Mutating a minibinder against a bacterial AsnC family transcriptional regulator

The target is a bacterial AsnC family transcriptional regulator: MEKILKILEENARISLEDIATMVESTPEEVAKQIDAYQQAHVINGYKALIDWDKAGADRVQAIIELRVSPKRDCGFDEVAANIARFDEVDSVMLMSGGYDLSLVMSGKSFQDIALFVAKRLSPLDDVLSTATHFVLRTYKKDGVLYGLEPTDERELL

The starting minibinder is: GPDEQNEAAVRAFFDRVLARIAEHAAPGETEFPLVMYIRKTGDRVRIDVYAKFPGQPELHFRQNYRQ

This is the structural model for those sequences.
């Protein structure tokens, strides 16, 4: 059951035929199972993992710590859902301590992110304070190395 | 209105911050070692930006406004 998920997590571009061989099934049964995972929202999508610096695009990321005022009936869920509606926001997570919500967002520049935080995020009534930390470099994300070549270990020294 | 004035002031503040920080950045650098805090108290908003380049004194910028 979970073997198909682990295979796709490592390589989502693998053929149905190759998966079927690995799990000793047929391509038709594998396709049916993947469709079932998608309908049940066990699989929520597929994405390329892109090094935007190498692609030559202007792209900046930030991690934003939010302190929010929870509502008595729904805690943090309502404010988190409202924040999640912003297309500029790549992730929203409830934190165990130190601050309430952790956001990751992207923009074309420092100024674009800073202005979004100051003019669209911070003014929300439930947001008490923000701390925005700009990402200077990504070394590894989602299990993938960025900018480190795995075939020449001397360059890492 | 007030929202438009606040946006212009905040944009001008970030322009000044970027200009001052660029004096310390390598040529062509577009990502800076910045942390920005925004804190609200009543109708007052305070923005603090800190930048720390290796081997340099920390830079600090502050803007206050009413929302």
């Amino acid at each position: 059951m979970e073997k198909i998920l682990k295979i796709l997590e490592e390589n989502a571009r693998i053929s149905l035929e190759d998966i079927a061989t690995m799990v000793e099934s047929t391509p038709e049964e594998v396709a049916k199972q993947i469709d079932a995972y998608q309908q049940a929202h066990v699989i929520n999508g597929y994405k390329a993992l892109i090094d935007w610096d190498k692609a030559g695009a202007d792209r900046v990321q930030a991690i934003i710590e939010l302190r929010v005022s929870p509502k008595r009936d729904c805690g943090f869920d309502e404010v988190a859902a409202n924040i999640a509606r912003f297309d500029e926001v790549d992730s929203v997570m409830l934190m165990s301590g130190g601050y309430d919500l952790s956001l990751v967002m992207s923009g074309k520049s420092f100024q674009d992110i800073a202005l979004f935080v100051a003019k669209r995020l911070s003014p929300l009534d439930d947001v008490l304070s923000t701390a925005t930390h700009f990402v200077l470099r990504t070394y590894k994300k989602d299990g993938v190395l960025y900018g480190l070549e795995p075939t020449d270990e001397r360059e890492l020294l | 209105g007030p929202d438009e004035q606040n946006e212009a002031a905040v944009r001008a503040f970030f322009d000044r911050v970027l200009a001052r920080i660029a004096e310390h950045a390598a040529p062509g650098e577009t990502e800076f070692p910045l942390v920005m805090y925004i804190r609200k108290t009543g109708d007052r908003v305070r923005i603090d930006v800190y930048a720390k380049f290796p081997g340099q004194p920390e830079l600090h910028f502050r803007q206050n406004y009413r929302q």

All structures and outcomes here are computed from models of the binding interface, and none is measured.

Q: Could changing the binder's F to N at position 32, P to L at position 33 and M to H at position 36 weaken the interaction?

A: Yes, predicted binding falls sharply. In the parent sequence, the best design so far, M36 lies on the first strand against the target's A114, V117 and T132. Polar histidine may suit that patch poorly, but the variant cannot be placed reliably, so the cause is uncertain.

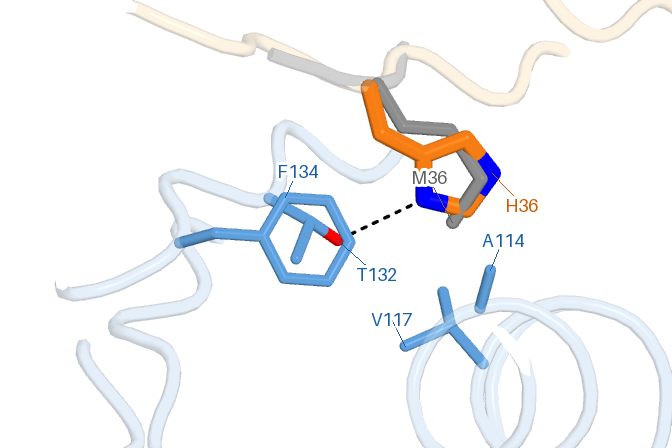
M to H at position 36, with the old side chain gray, the new one orange and target residues A114, V117, T132 and F134 blue. Only one of the repeated predictions is pictured each time, with dashes for its possible hydrogen bonds; the text counts only contacts that most of the models share.

Q: Can I order D to N at position 15, P to W at position 33 and V to G at position 35 without losing binding?

A: No, binding is expected to drop. Binder position 15 keeps its hydrogen bond to the target's Q111, and position 33 stays peripheral. Glycine gives up valine's packing against the target's H133 and may also loosen the strand.

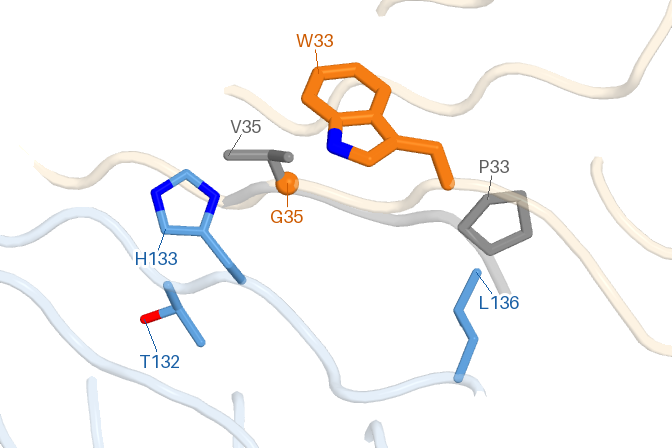
V to G at position 35 and P to W at position 33, with target T132, H133 and L136.

Q: What's the verdict on N to D at position 6, T to R at position 30 and Y to W at position 65?

A: Unfavourable, with weaker predicted binding. The new arginine grazes the target's D53, and the tryptophan loses tyrosine's faint contact with target A118. Such marginal contacts do not explain the drop.

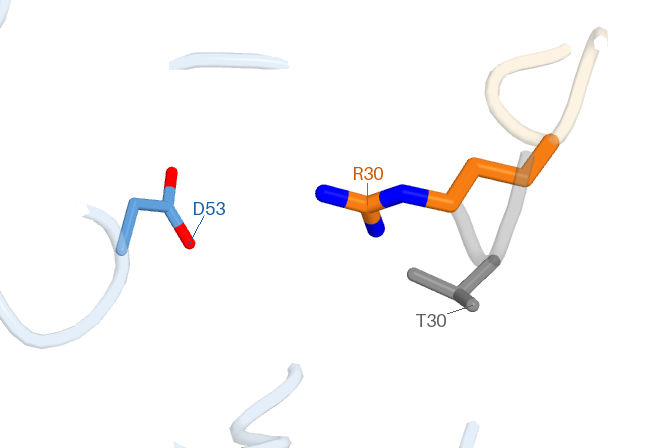
T to R at position 30, with target D53.

Q: Could E to H at position 31, T to N at position 41 and I to M at position 47 weaken the interaction?

A: Unlikely; predicted binding stays similar, and the parent sequence is kept. Before and after, binder positions 31 and 47 only brush the target's L136 and A118 respectively, while position 41 makes no lasting contact.

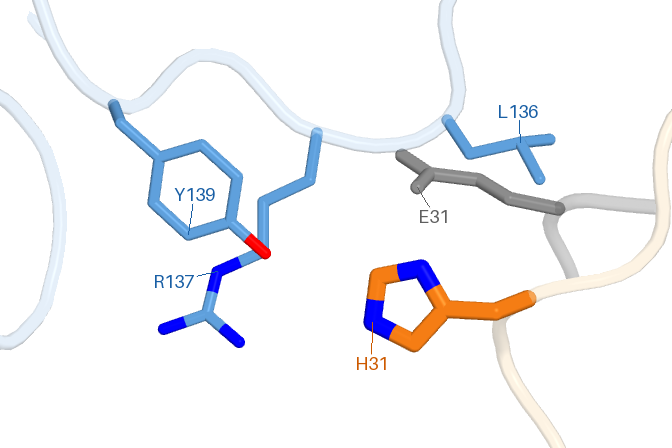
E to H at position 31, with the old binder laid onto the new pose beside target L136, R137 and Y139.

Q: Can I make D to E at position 3, V to I at position 35 and K to R at position 40 without losing binding?

A: No, modelled binding drops, although all three mutations are conservative. Arginine keeps lysine's hydrogen bonds to the target backbone at S122, L124 and V127, and also reaches D125. However, binder positions 38 and 40 both stop packing against the target's S122, so the bulkier arginine may fit this loop less snugly.

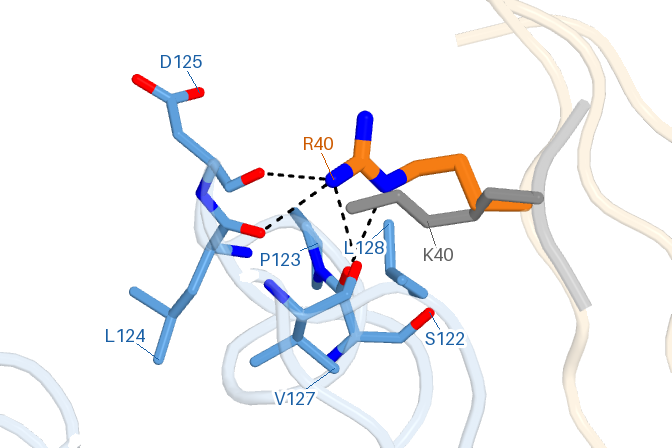
K to R at position 40, with target S122, P123, L124, D125, V127 and L128.

Q: What's the verdict on Q to F at position 5, I to K at position 21 and L to W at position 34?

A: Favourable: predicted binding improves, and this variant becomes the parent sequence. Where glutamine makes no steady contact, the binder's F5 rests against the target's L115, A118 and K119, plausibly burying nonpolar helix surface. Tryptophan keeps leucine's contacts with target F110 and F134 and adds L136, which the new lysine skims. The binder's E7 also gains a salt bridge to target K119, so the credit could lie in several places.

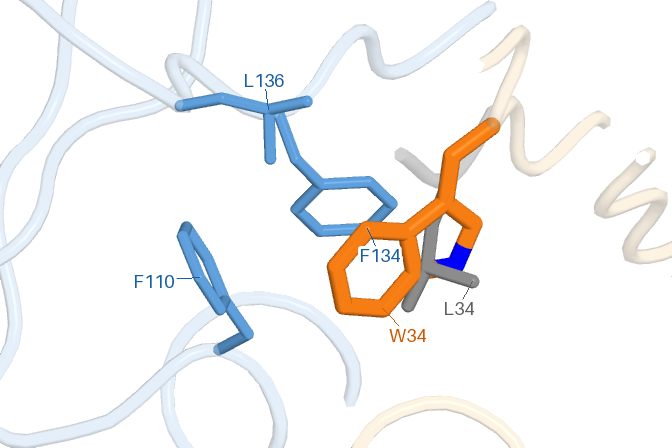
L to W at position 34, with target F110, F134 and L136.

Q: Could E to H at position 31, P to D at position 33 and W to L at position 34 weaken the interaction?

A: Unlikely; they are predicted to strengthen it, and all three carry forward. The restored leucine still meets the target's F110 and F134 but releases L136, while the binder's H31 and D33 make little or no contact. The contacts do not explain the gain, though it suggests that tryptophan is dispensable.

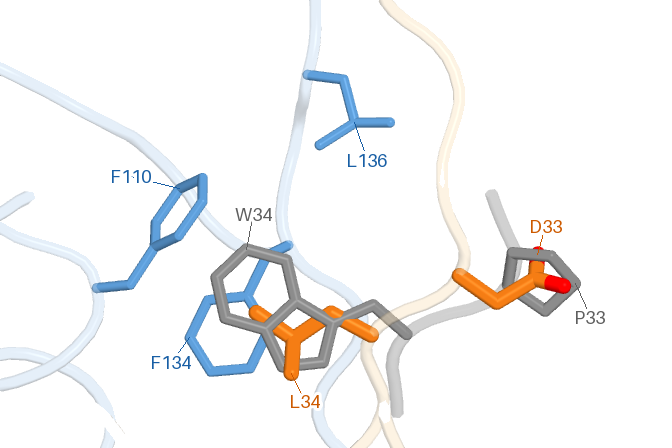
W to L at position 34 and P to D at position 33, with target F110, F134 and L136.

Q: Can I order L to N at position 18, V to A at position 45 and Y to W at position 65 without losing binding?

A: Yes, binding is expected to hold steady, and the parent sequence stays. Binder position 18 trades a glancing contact with target F110 for one with Q111. The other two positions also lie at the fringe, with little packing to lose.

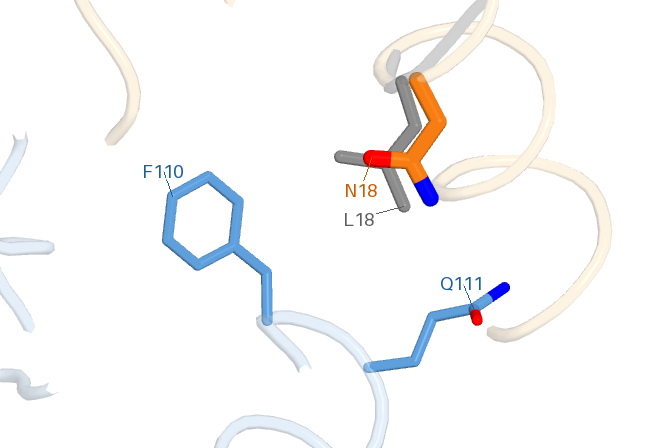
L to N at position 18, with target F110 and Q111.

Q: What's the verdict on R to Q at position 11, L to R at position 34 and I to N at position 38?

A: Very unfavourable, with far weaker predicted binding. The binder's N38 hydrogen bonds to the target's T130 but loses isoleucine's packing against V117, A118 and S122. Binder R34 loses target F134, and position 11 loses a backbone hydrogen bond to target Q111. Placing polar groups on hydrophobic surface is a likely cost.

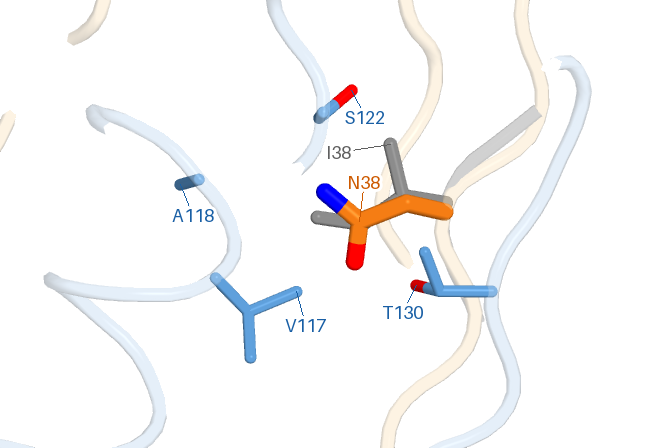
I to N at position 38, with target V117, A118, S122 and T130.

Q: Could I to P at position 38, V to L at position 45 and Y to F at position 65 weaken the interaction?

A: Yes, severely in the prediction, which yields no reliable bound arrangement. The binder's I38 pairs backbone to backbone with the target's T130. Proline lacks an amide hydrogen and fits strands poorly, making it a likelier cause than the two mild peripheral mutations.

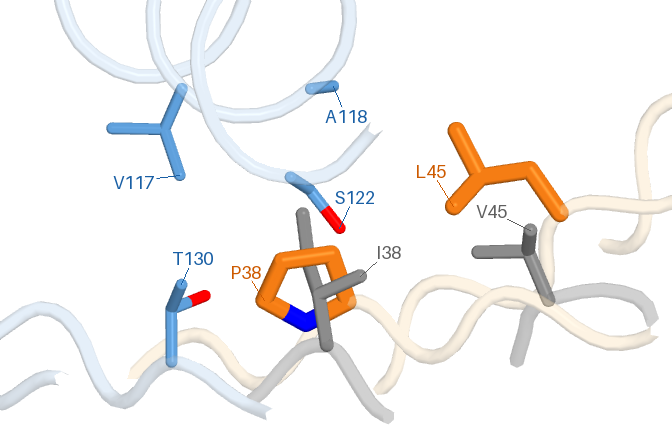
I to P at position 38 and V to L at position 45, with target V117, A118, S122 and T130.

Q: Can I make E to D at position 7, V to N at position 35 and K to W at position 40 without losing binding?

A: No, computed binding drops. Aspartate keeps the salt bridge to target K119, and asparagine gains a hydrogen bond to target H133. Tryptophan lies against the target's S122 and P123 but loses the bonds to the backbone of L124 and V127, which lysine's flexible, charged tip probably reaches more easily.

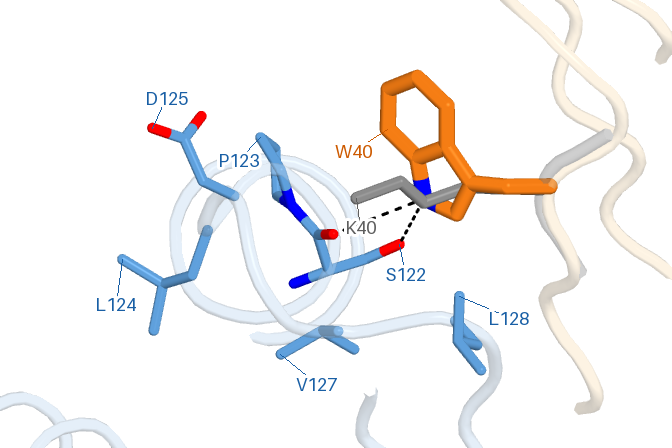
K to W at position 40, with target S122, P123, L124, D125, V127 and L128.

Q: What's the verdict on F to N at position 14, L to S at position 34 and V to H at position 35?

A: Strongly unfavourable: modelled binding is much weaker. From the binder's first helix, F14 nestles among the target's F110, Q111, A114 and F134, whereas asparagine retains only Q111. Serine also gives up leucine's packing against both phenylalanines. Uncovering this aromatic patch probably outweighs histidine's closer contact with target H133.

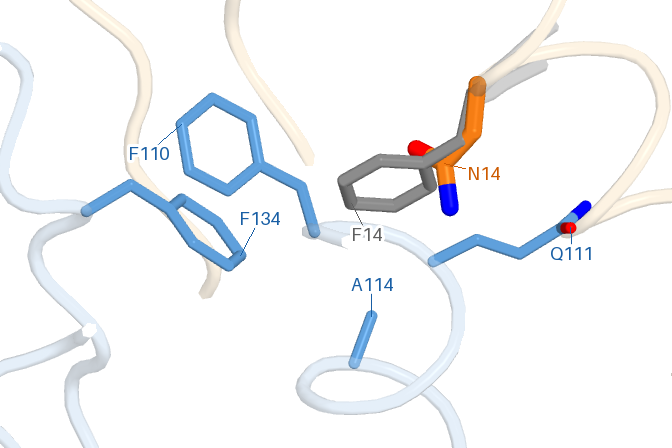
F to N at position 14, with target F110, Q111, A114 and F134.

Q: Could M to Q at position 36, I to V at position 38 and V to R at position 45 weaken the interaction?

A: Yes, they are predicted to weaken it. Glutamine loses side-chain packing with target V117 and T132, and the shorter valine loses target V117 and A118. Arginine bonds to the target backbone at S122 and V127 while the binder's K40 side chain loses its bonds to that loop, suggesting that the two compete.

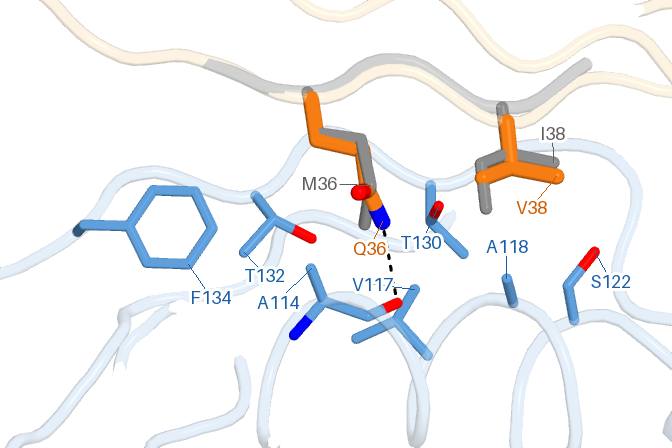
M to Q at position 36 and I to V at position 38, with target residues including A114, V117, A118 and T132.

Q: Can I order E to D at position 7, D to N at position 15 and I to E at position 38 without losing binding?

A: No, expected binding is weaker. The salt bridge to target K119 survives, and asparagine bonds to target Q111. Glutamate still lies against the target's V117 and A118 and adds hydrogen bonds to S122 and T130, but these may not repay the cost of burying a charge.

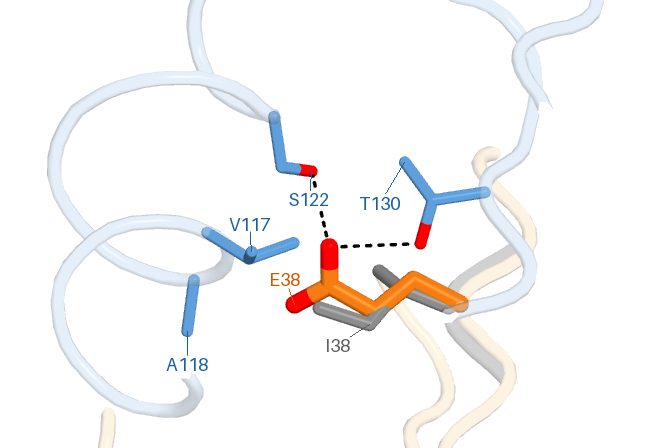
I to E at position 38, with target V117, A118, S122 and T130.

Q: What's the verdict on F to I at position 5, I to Q at position 38 and K to G at position 40?

A: Unfavourable: predicted binding declines. The binder's I5 no longer reaches target L115, and glutamine exchanges packing against target V117 and A118 for hydrogen bonds to S122 and T130. Glycine loses lysine's whole network with the target backbone. Any of these losses could contribute.

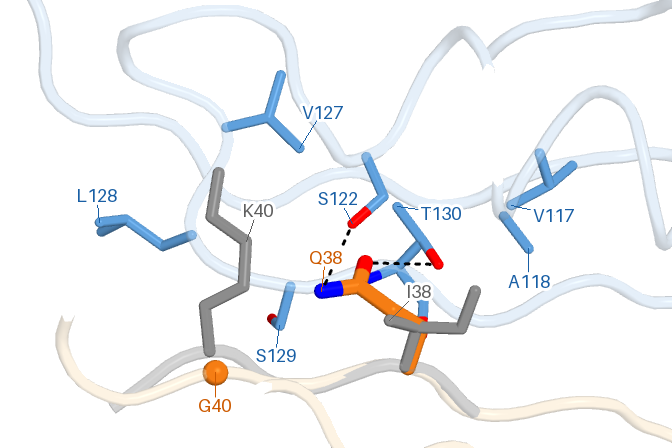
I to Q at position 38 and K to G at position 40, with target residues including V117, A118, S122, L128 and T130.

Q: Could L to N at position 18, P to A at position 27 and I to M at position 47 weaken the interaction?

A: Unlikely; modelled binding strengthens, and the variant becomes the parent sequence. The binder's N18 now hydrogen bonds to target Q111, where leucine only skims target F110. Alanine makes no steady contact, and methionine, like isoleucine, just grazes target A118. The new bond may help, as may removing a helix proline, but binder N18 and M47 each appear in earlier neutral variants, so no single mutation earns the credit.

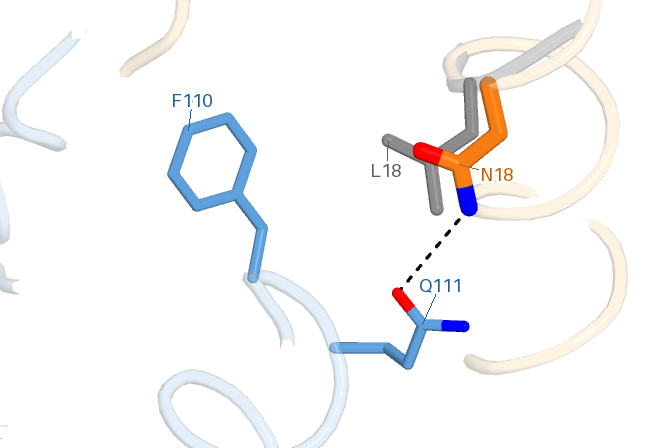
L to N at position 18, with target F110 and Q111.

The best design overall has a confidently modelled interface and is predicted to bind far better than the start. It carries the new residues F5, N18, K21, A27, H31, D33 and M47: GPDEFNEAAVRAFFDRVNARKAEHAAAGETHFDLVMYIRKTGDRVRMDVYAKFPGQPELHFRQNYRQ

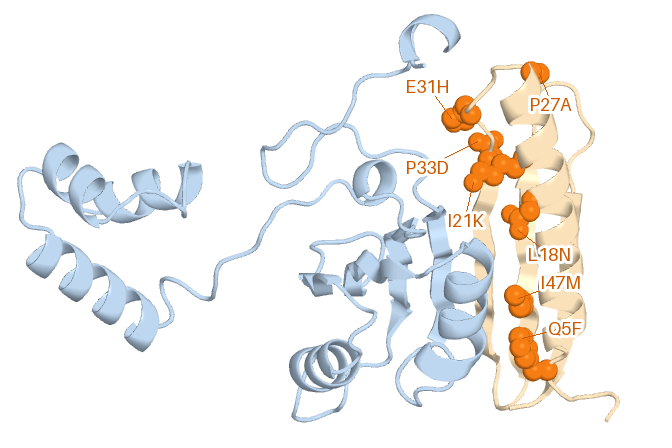
The final complex, with the target pale blue, the binder pale orange and side chains that differ from the start as orange spheres.

The predictions favour a binder strand whose positions 36, 38 and 40 pair with the target backbone at T132, T130 and L128. Hydrophobic M36 and I38 cover the target's A114, V117 and A118, while the binder's K40 bonds into the target loop from S122 to V127. Beside them, the binder's aromatic F14 and aliphatic L34 cover target F110 and F134. The best design also offers an aromatic residue at position 5 for target L115, A118 and K119, an acid at 7 for target K119, and an amide at 18 for target Q111.

Although mutations are only tested in groups, the predictions argue against polar or charged residues at binder positions 14, 34, 36 and 38, proline at 38, glycine in the pairing strand, replacing K40, or crowding it with arginine at 45. Variants that trade hydrophobic packing for extra hydrogen bonds repeatedly fare worse in these models.